# A nanobody against a Ruminococcus DUF4314 protein

The starting design is a nanobody set against a DUF4314 domain-containing protein from Ruminococcus flavefaciens.

Target sequence: MQFPNERQLQALRERYPVGTRIRLIRMADDIAPVPPGTTGTVAIIDDAGNIHMKWDNGRSLALIEGADEFEVISGG

Starting binder sequence: EVQLVESGGGLVQPGGSLRLSCAASGRPFNVYLMGWYRQAPGKGRELVAGIYASNGQTGYADSVKGRFTISRDNAKNTLYLQMNSLRPEDTAVYYCAFTEDLEGADYPELNYYWGQGTLVTVSS

Computed backbone of the complex, before any changes:
Amino acid sequence: MQFPNERQLQALRERYPVGTRIRLIRMADDIAPVPPGTTGTVAIIDDAGNIHMKWDNGRSLALIEGADEFEVISGG
Amino acid sequence: EVQLVESGGGLVQPGGSLRLSCAASGRPFNVYLMGWYRQAPGKGRELVAGIYASNGQTGYADSVKGRFTISRDNAKNTLYLQMNSLRPEDTAVYYCAFTEDLEGADYPELNYYWGQGTLVTVSS
């Protein structure tokens, strides 16, 4: 897979700043997945473009934009 | 405690090859990405290659895709970066890094284990 470049990373961090509230729609990886509908908060976006989440159910699995489906929920 | 020691850097001509090694000691609990970064003088660091610990999937920066290959030898606890078709713009200090998700935190925290770096110079 291809890692994001600096411009793509900056755009990702601007779209999902720390504290953004997210609802999961679907994860591509089916090994021990977070259930659809689970909500959480963006914690960190790393250099590989993984969006590390503090999910409300206590899970910490990261999201990958373009691979996983999720939506920003208001109330930021 | 995890410690990473890089080796294999040096001076090489354009078009040449080098193989970097990263010897790891200690046992990280929750490593999720094992990677190679590079930093050219006066520039920020760049993730150039990585292996996801969970499934072994590899990723590459576009600038090195097709020329660099990351691999791992679990028996030797060593991460490799094979660098082929080297160009002057690949000149940098290369760092091995393991990224760990800290277990037990109420909020995701990333812990990075860094090596000391190994210099790669690509020049005539």

Residues are numbered sequentially along each chain, without an antibody numbering scheme. All structures and outcomes here are a model's predictions, plausible but untested by experiment.

The binder's T58 and Y60 form backbone hydrogen bonds with the target's N-terminus, spanning M1 to F3, while its Y52, Q57, D62 and L47 pack around that segment. Binder Y52 also hydrogen-bonds to target N50, binder Y37 to target D47, and binder Y32 to target D46 and H52. In CDR3, P108 and L110 rest on the target's strands, and D101 and D106 reach target S60 and K54.

Each trial changes the working design, meaning the best one so far. Swaps always name binder residues.

## CDR2 and the edges of CDR3

Trial 1 combines G50W and Y112H. The original glycine grazes target F3, and the tyrosine grazes target D46. Relative to the working design, the pair makes the predicted interaction much weaker. The model finds no reliable pose. Tryptophan may be too large for a space occupied by glycine, though either swap could be responsible.

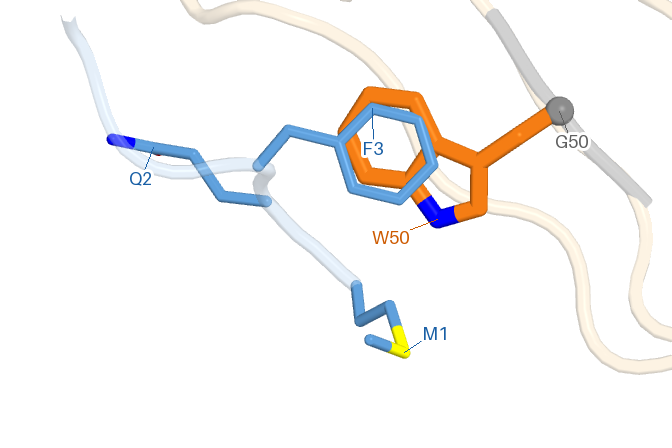
G50W near target M1, Q2 and F3, overlaid on the earlier pose, with the old residue gray, the new one orange and the target blue. These views use one predicted model apiece and draw its polar contacts as dashes; only those that persist from model to model count as bonds in the text.

Trial 2 pairs Y52N with Y107K. Binder Y52 packs against target M1, F3 and N50 and hydrogen-bonds to N50, while Y107 only brushes target K54. The variant likely loses on binding by a wide margin, and its placement is uncertain. Asparagine lacks the ring's reach and surface, and the new lysine could be repelled by target K54.

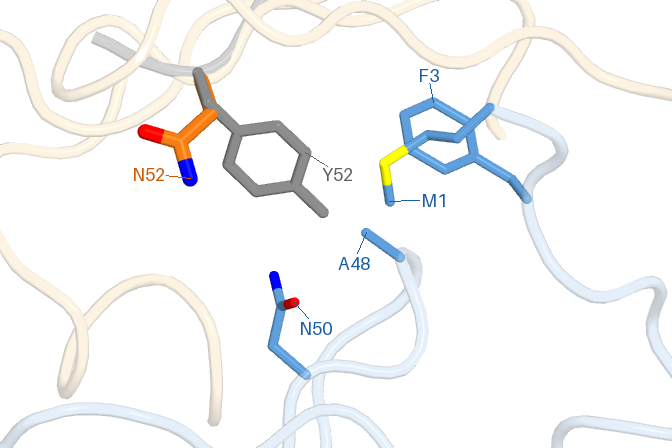
Y52N near target M1, F3, A48 and N50, overlaid on the earlier pose.

Trial 3 makes the single swap E103D, at a CDR3 position with no lasting target contact. The E103D form is predicted to grip the target more tightly, and it becomes the working design. Aspartate keeps the charge on a shorter side chain. It has no lasting contact either, so the contacts do not explain the gain.

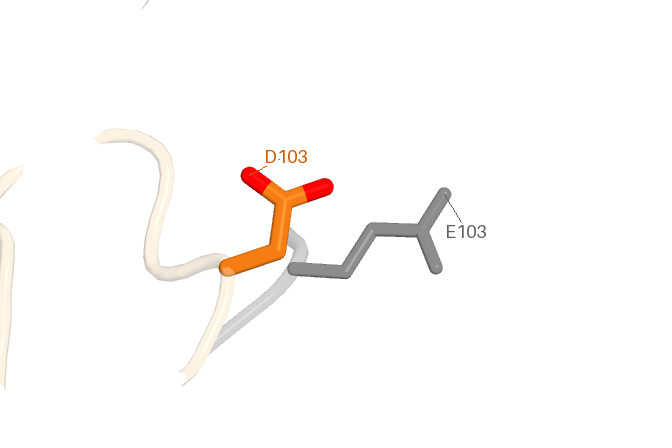
E103D, with no target residue close enough to draw.

Trial 4 tests T58I, where the threonine's backbone hydrogen-bonds to that of target M1. This swap is expected to make the nanobody bind worse. The backbone bond survives and binder Y52 gains packing on target F3. However, binder Y37 loses its hydrogen bond to target D47, L47 its packing on that residue, and L110 its packing on target D46. Isoleucine may shift the binder's seating, at a cost some distance from the swap.

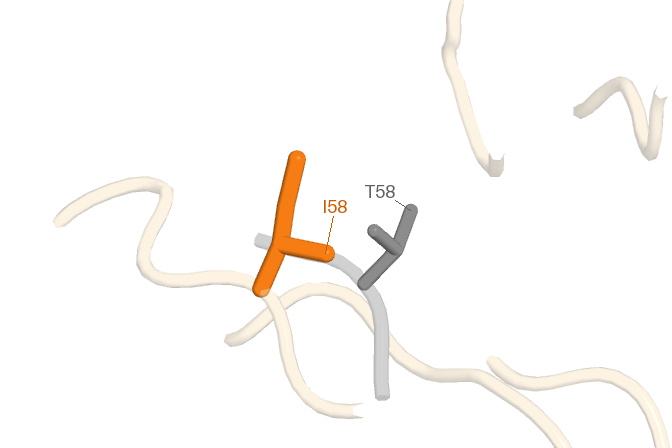
T58I, with no target residue near enough to be shown.

## The CDR1 and CDR2 face, with nearby CDR3 residues

Trial 5 brings together L33F and E109V. The leucine lightly touches target F3 and A48, and the glutamate lightly touches target I44. The modelled interaction is far weaker than the working design's, with no dependable pose. A rigid ring might crowd target F3 and A48, but the loss cannot be assigned to one swap.

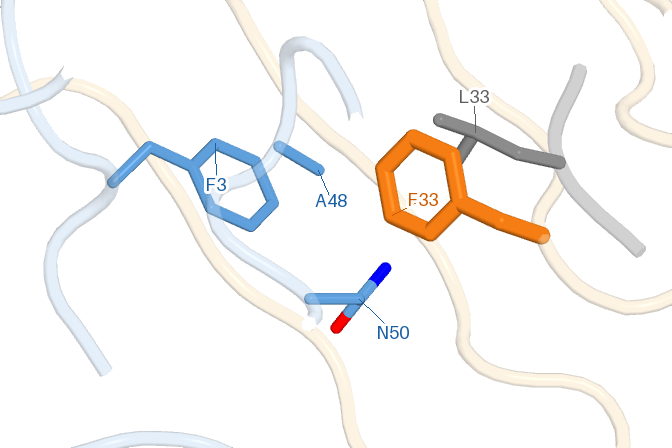
L33F beside target F3, A48 and N50.

Trial 6 tries Q57R and P108I, replacing residues that pack on target M1 and A43, respectively. Against the working design, the pair likely loses on binding. Arginine keeps the M1 contact and adds a salt bridge to target D29, while isoleucine spreads over target A43, H52, M53 and K54. Binder Y32 gains packing on target N50 but loses its hydrogen bond to target D46. These contacts do not readily explain the loss, a reminder that touching more of the target need not help.

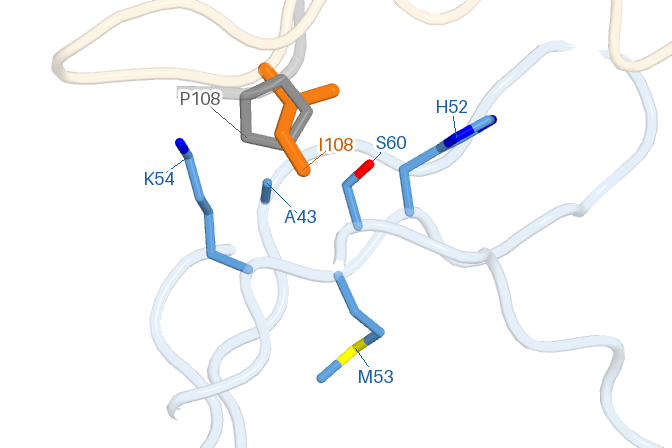
P108I among target A43, H52, M53, K54 and S60.

Trial 7 replaces two tyrosines through Y32L and Y52K. Binder Y32 hydrogen-bonds to target D46 and packs on target H52, while binder Y52 lies against target M1 and N50 and hydrogen-bonds to the latter. This form is predicted to grip far less tightly, and no convincing pose emerges. Removing both rings plausibly takes away too much flat packing surface.

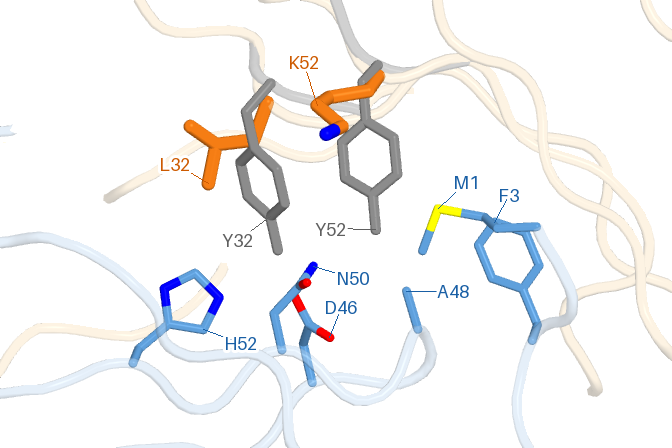
Y52K and Y32L with target M1, F3, D46, A48, N50 and H52, overlaid on the earlier pose.

Trial 8 combines G50D and G59T. Both glycines skim target F3, and G59 also skims target M1. The swaps are computed to make binding much worse, leaving the binder without a settled position. Aspartate brings charge close to a hydrophobic ring, and threonine adds bulk between the residues that pair with the target's backbone. Either could disturb this close fit.

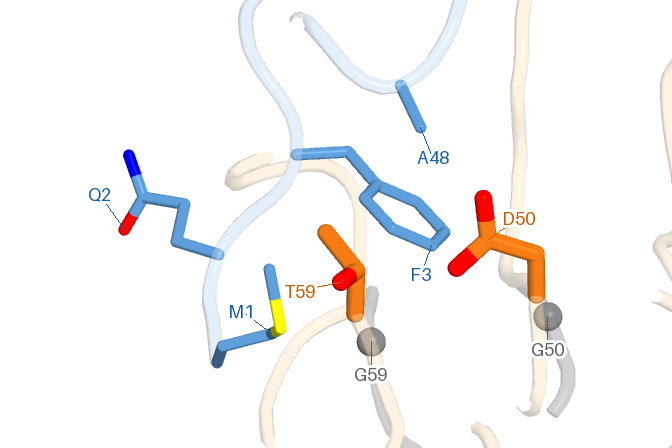
G59T and G50D near target M1, Q2, F3 and A48, overlaid on the earlier pose.

Trial 9 pairs L33V, at the light contact with target F3 and A48, with Y52L, at the tyrosine holding target M1 and N50. The predicted interaction becomes much weaker, and the model cannot place the binder reliably. Both new residues are hydrophobic but shorter, and leucine cannot supply tyrosine's side-chain hydrogen bond. Hydrophobic character alone seems insufficient here.

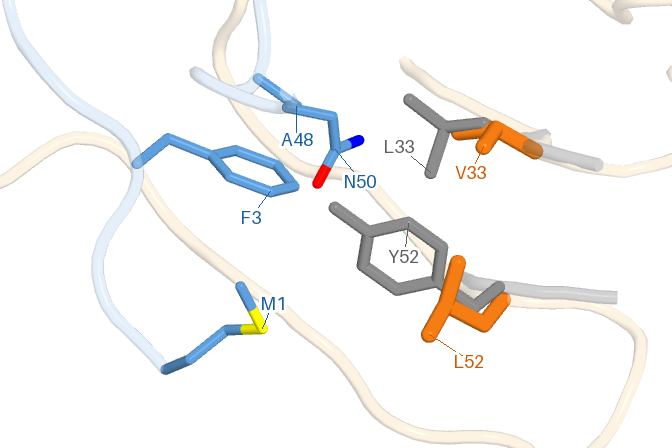
Y52L and L33V near target M1, F3, A48 and N50, overlaid on the earlier pose.

Trial 10 introduces G59Y and P108M. The glycine sits just against target M1 and F3, and the proline rests on target A43. The variant likely loses heavily on binding, with no trustworthy pose. Tyrosine may obstruct the approach of the target's N-terminus, while losing proline could loosen CDR3.

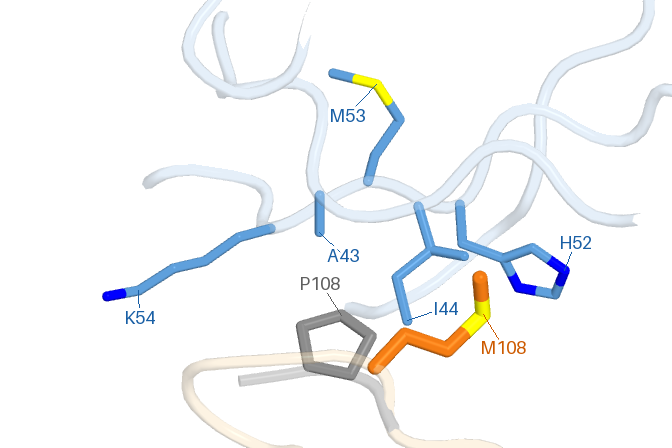
P108M near target A43, I44, H52, M53 and K54, overlaid on the earlier pose.

Trial 11 joins L33F with Y52H, again changing the leucine near target F3 and A48 and the tyrosine on target M1 and N50. This form is expected to hold the target far less tightly, and its pose is unresolved. Histidine is aromatic and can hydrogen-bond, but may not reach as tyrosine does. L33F, already part of one unfavorable pair, is also a suspect.

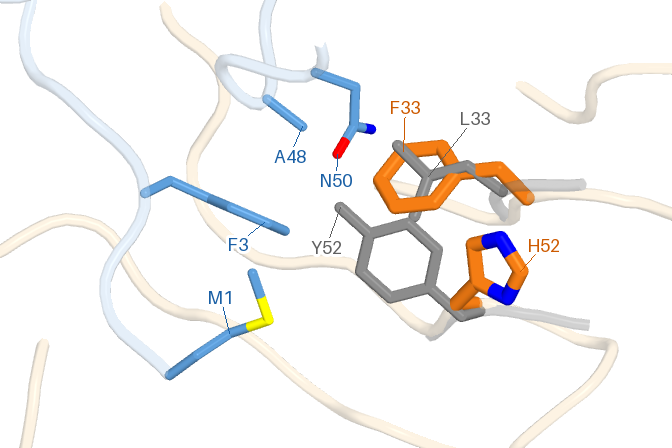
Y52H and L33F near target M1, F3, A48 and N50, overlaid on the earlier pose.

## CDR3 and its CDR2 neighbors

Trial 12 makes T99L and E109T. Binder T99 has no persistent target contact, and E109 brushes target I44. Together the swaps are predicted to make the nanobody bind better, and both join the working design.

The new leucine packs on target D46, while the new threonine still only brushes I44. Binder D103 now forms a salt bridge with target R59 and a hydrogen bond to the backbone of target S60. Binder Y32 trades its bond to target D46 for packing on target N50. Added packing and one less negative charge near an acidic patch may help CDR3 settle, though the two contributions cannot be separated.

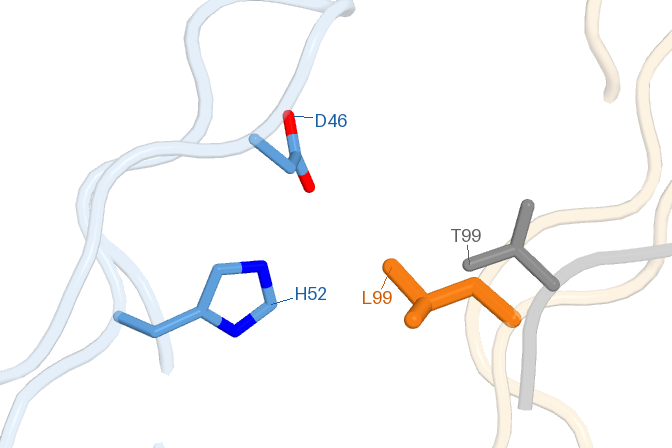
T99L beside target D46 and H52.

Trial 13 combines G59L, beside target M1 and F3, with D103E, at the aspartate now engaging target R59 and S60. Relative to the updated working design, the modelled interaction is much weaker, with no reliable pose. Glutamate's extra length could spoil the polar contacts. The starting design docks with glutamate here, however, so crowding by leucine is at least as plausible.

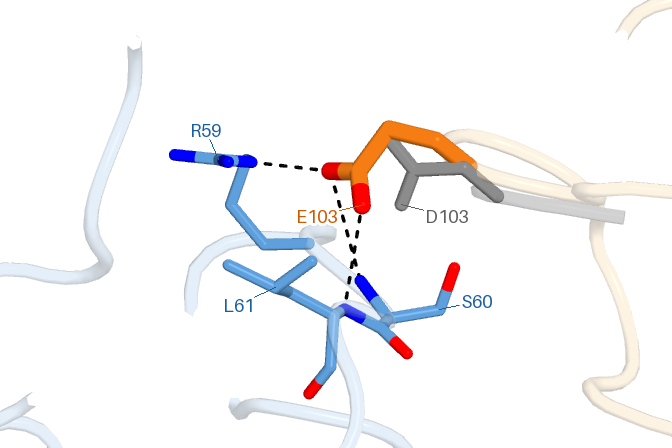
D103E near target R59, S60 and L61.

Trial 14 tests Y52F and T109Y. Binder Y52 still packs on target M1 and N50 and hydrogen-bonds to N50, while T109 grazes target I44. The pair likely loses badly on binding, and the model settles on no clear pose. Phenylalanine removes only the hydroxyl, which points toward that hydrogen bond, but the bulky tyrosine at 109 could also be the cause.

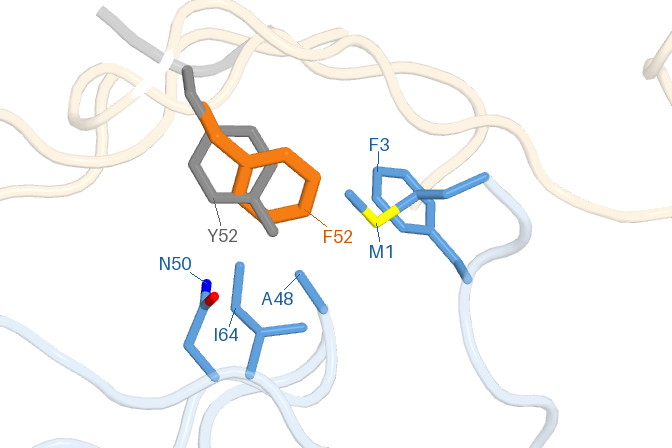
Y52F with target M1, F3, A48, N50 and I64.

Trial 15 pairs D103T with A105Y. The aspartate bonds to target R59 and S60, and the alanine makes a backbone hydrogen bond to target K54. This form is predicted to grip less tightly.

Threonine packs on target A43 and H52 instead, and tyrosine only skims K54. Binder G104 loses its backbone bond to target S60, and P108 leaves target A43. Binder Y32 exchanges packing on target N50 for its earlier bond to D46, and L110 gains packing on target H52. CDR3 appears to rearrange, with the new contacts failing to make up for its polar anchors.

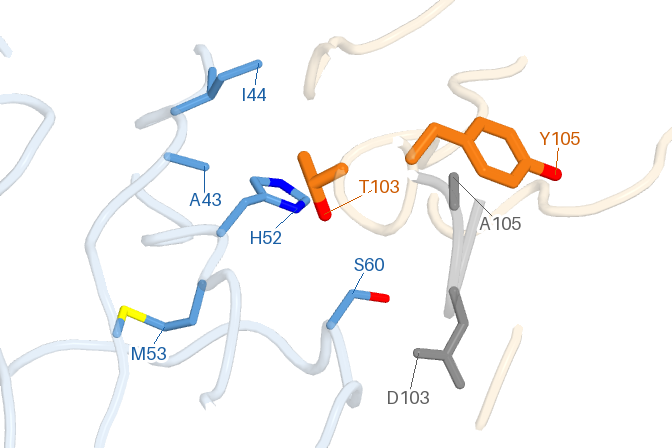
D103T and A105Y near target A43, I44, H52, M53 and S60, with the old binder overlaid on the new pose.

Trial 16 combines Y52N, at the contact with target M1 and N50, and N55Y, where the asparagine lightly touches target D29. The swaps are expected to make binding far worse, and no dependable pose is found. A tyrosine added further along CDR2 apparently cannot stand in for the one at 52, and may bring problems of its own.

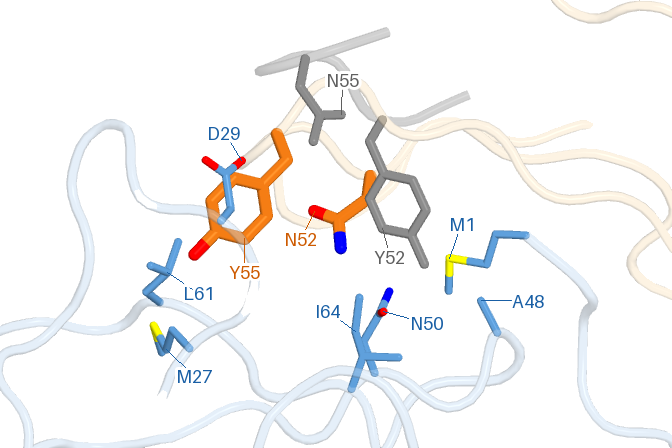
Y52N and N55Y near target M1, M27, D29, A48, N50, L61 and I64.

## The target's strands and the loop around S60

Trial 17 makes Y32F and P108I. At this point binder Y32 packs on target N50 and H52, and P108 on target A43 and K54. Relative to the working design, the pair makes the predicted interaction stronger, and both swaps are carried forward.

Phenylalanine keeps the ring's contacts and adds target A62. Isoleucine packs on target A43 and S60, and binder D103 gains packing on target R59. The tyrosine hydroxyl had already lost its bond to target D46, so removing it probably costs little. P108I was also part of the unfavorable trial 6, so its value may depend on its surroundings, or the other swap may decide each result.

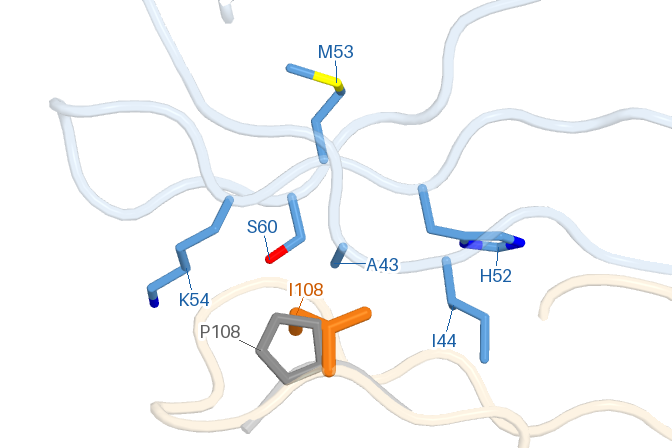
P108I among target A43, I44, H52, M53, K54 and S60.

Trial 18 tries D103N and L110F. The aspartate packs on target R59 and S60, with a salt bridge to the first and a hydrogen bond to the backbone of the second. The leucine packs on target I44 and D46. The variant likely loses on binding by a large margin.

Asparagine only grazes S60, and binder G104 and I108 lose their contacts with that residue. Phenylalanine keeps I44 but shifts from D46 to target H52. Losing the charge probably releases this stretch of CDR3, although the larger ring could also displace it.

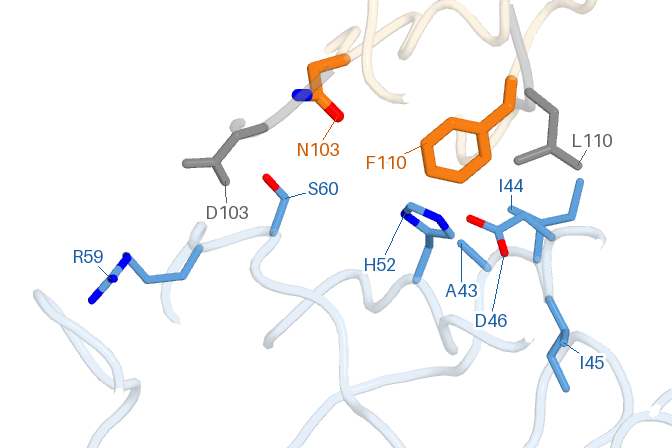
L110F and D103N with target A43, I44, I45, D46, H52, R59 and S60.

Trial 19 combines L99D and D103G. The leucine lies against target D46, and the aspartate holds target R59 and S60. This form is predicted to grip far less tightly, with no credible pose. One swap puts a negative charge beside another and the other removes the salt bridge, so both may contribute.

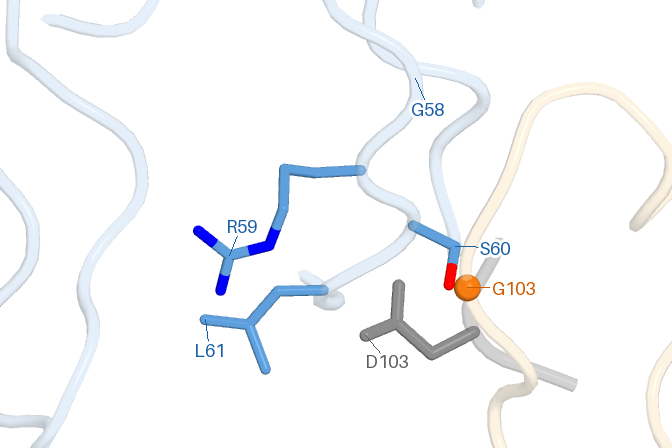
D103G near target G58, R59, S60 and L61.

## The whole interface

The best design overall comes from trial 17 and carries Y32F, T99L, E103D, P108I and E109T. It is predicted to bind far better than the starting design, and the model is confident in its interface.

Final binder sequence: EVQLVESGGGLVQPGGSLRLSCAASGRPFNVFLMGWYRQAPGKGRELVAGIYASNGQTGYADSVKGRFTISRDNAKNTLYLQMNSLRPEDTAVYYCAFLEDLDGADYITLNYYWGQGTLVTVSS

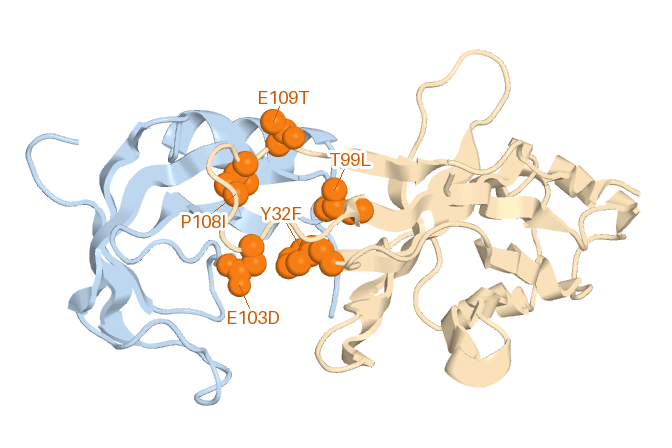
The final complex, with the target pale blue, the binder pale orange and the side chains changed from the start shown as orange spheres.

## What this target wants from a binder

At the target's N-terminus, the predictions favor close backbone pairing through binder T58 and Y60, supported by L47, Q57 and D62, with Y37 hydrogen-bonding to target D47 nearby. They favor keeping tyrosine at binder 52 for target M1 and N50, glycine at 50 and 59, and leucine at 33. Every variant altering any of those four positions fares much worse in the model, although each also carries a second swap.

Across the target's strands, the predictions favor nonpolar packing. Binder F32 covers target N50, H52 and A62, L99 and L110 share the surface around target D46 and I44, and I108 meets target A43 and S60. Threonine is accommodated at binder 109. At the neighboring target loop, the favored residue is aspartate at binder 103, pairing with target R59 and S60, while the backbones of binder G104 and A105 hold target S60 and K54.

The predictions argue against adding bulk near target F3, replacing binder T58 with isoleucine, placing an acid against target D46, or giving up the negative charge facing target R59. They favor added packing that leaves the N-terminal pairing and the polar anchors of CDR3 in place.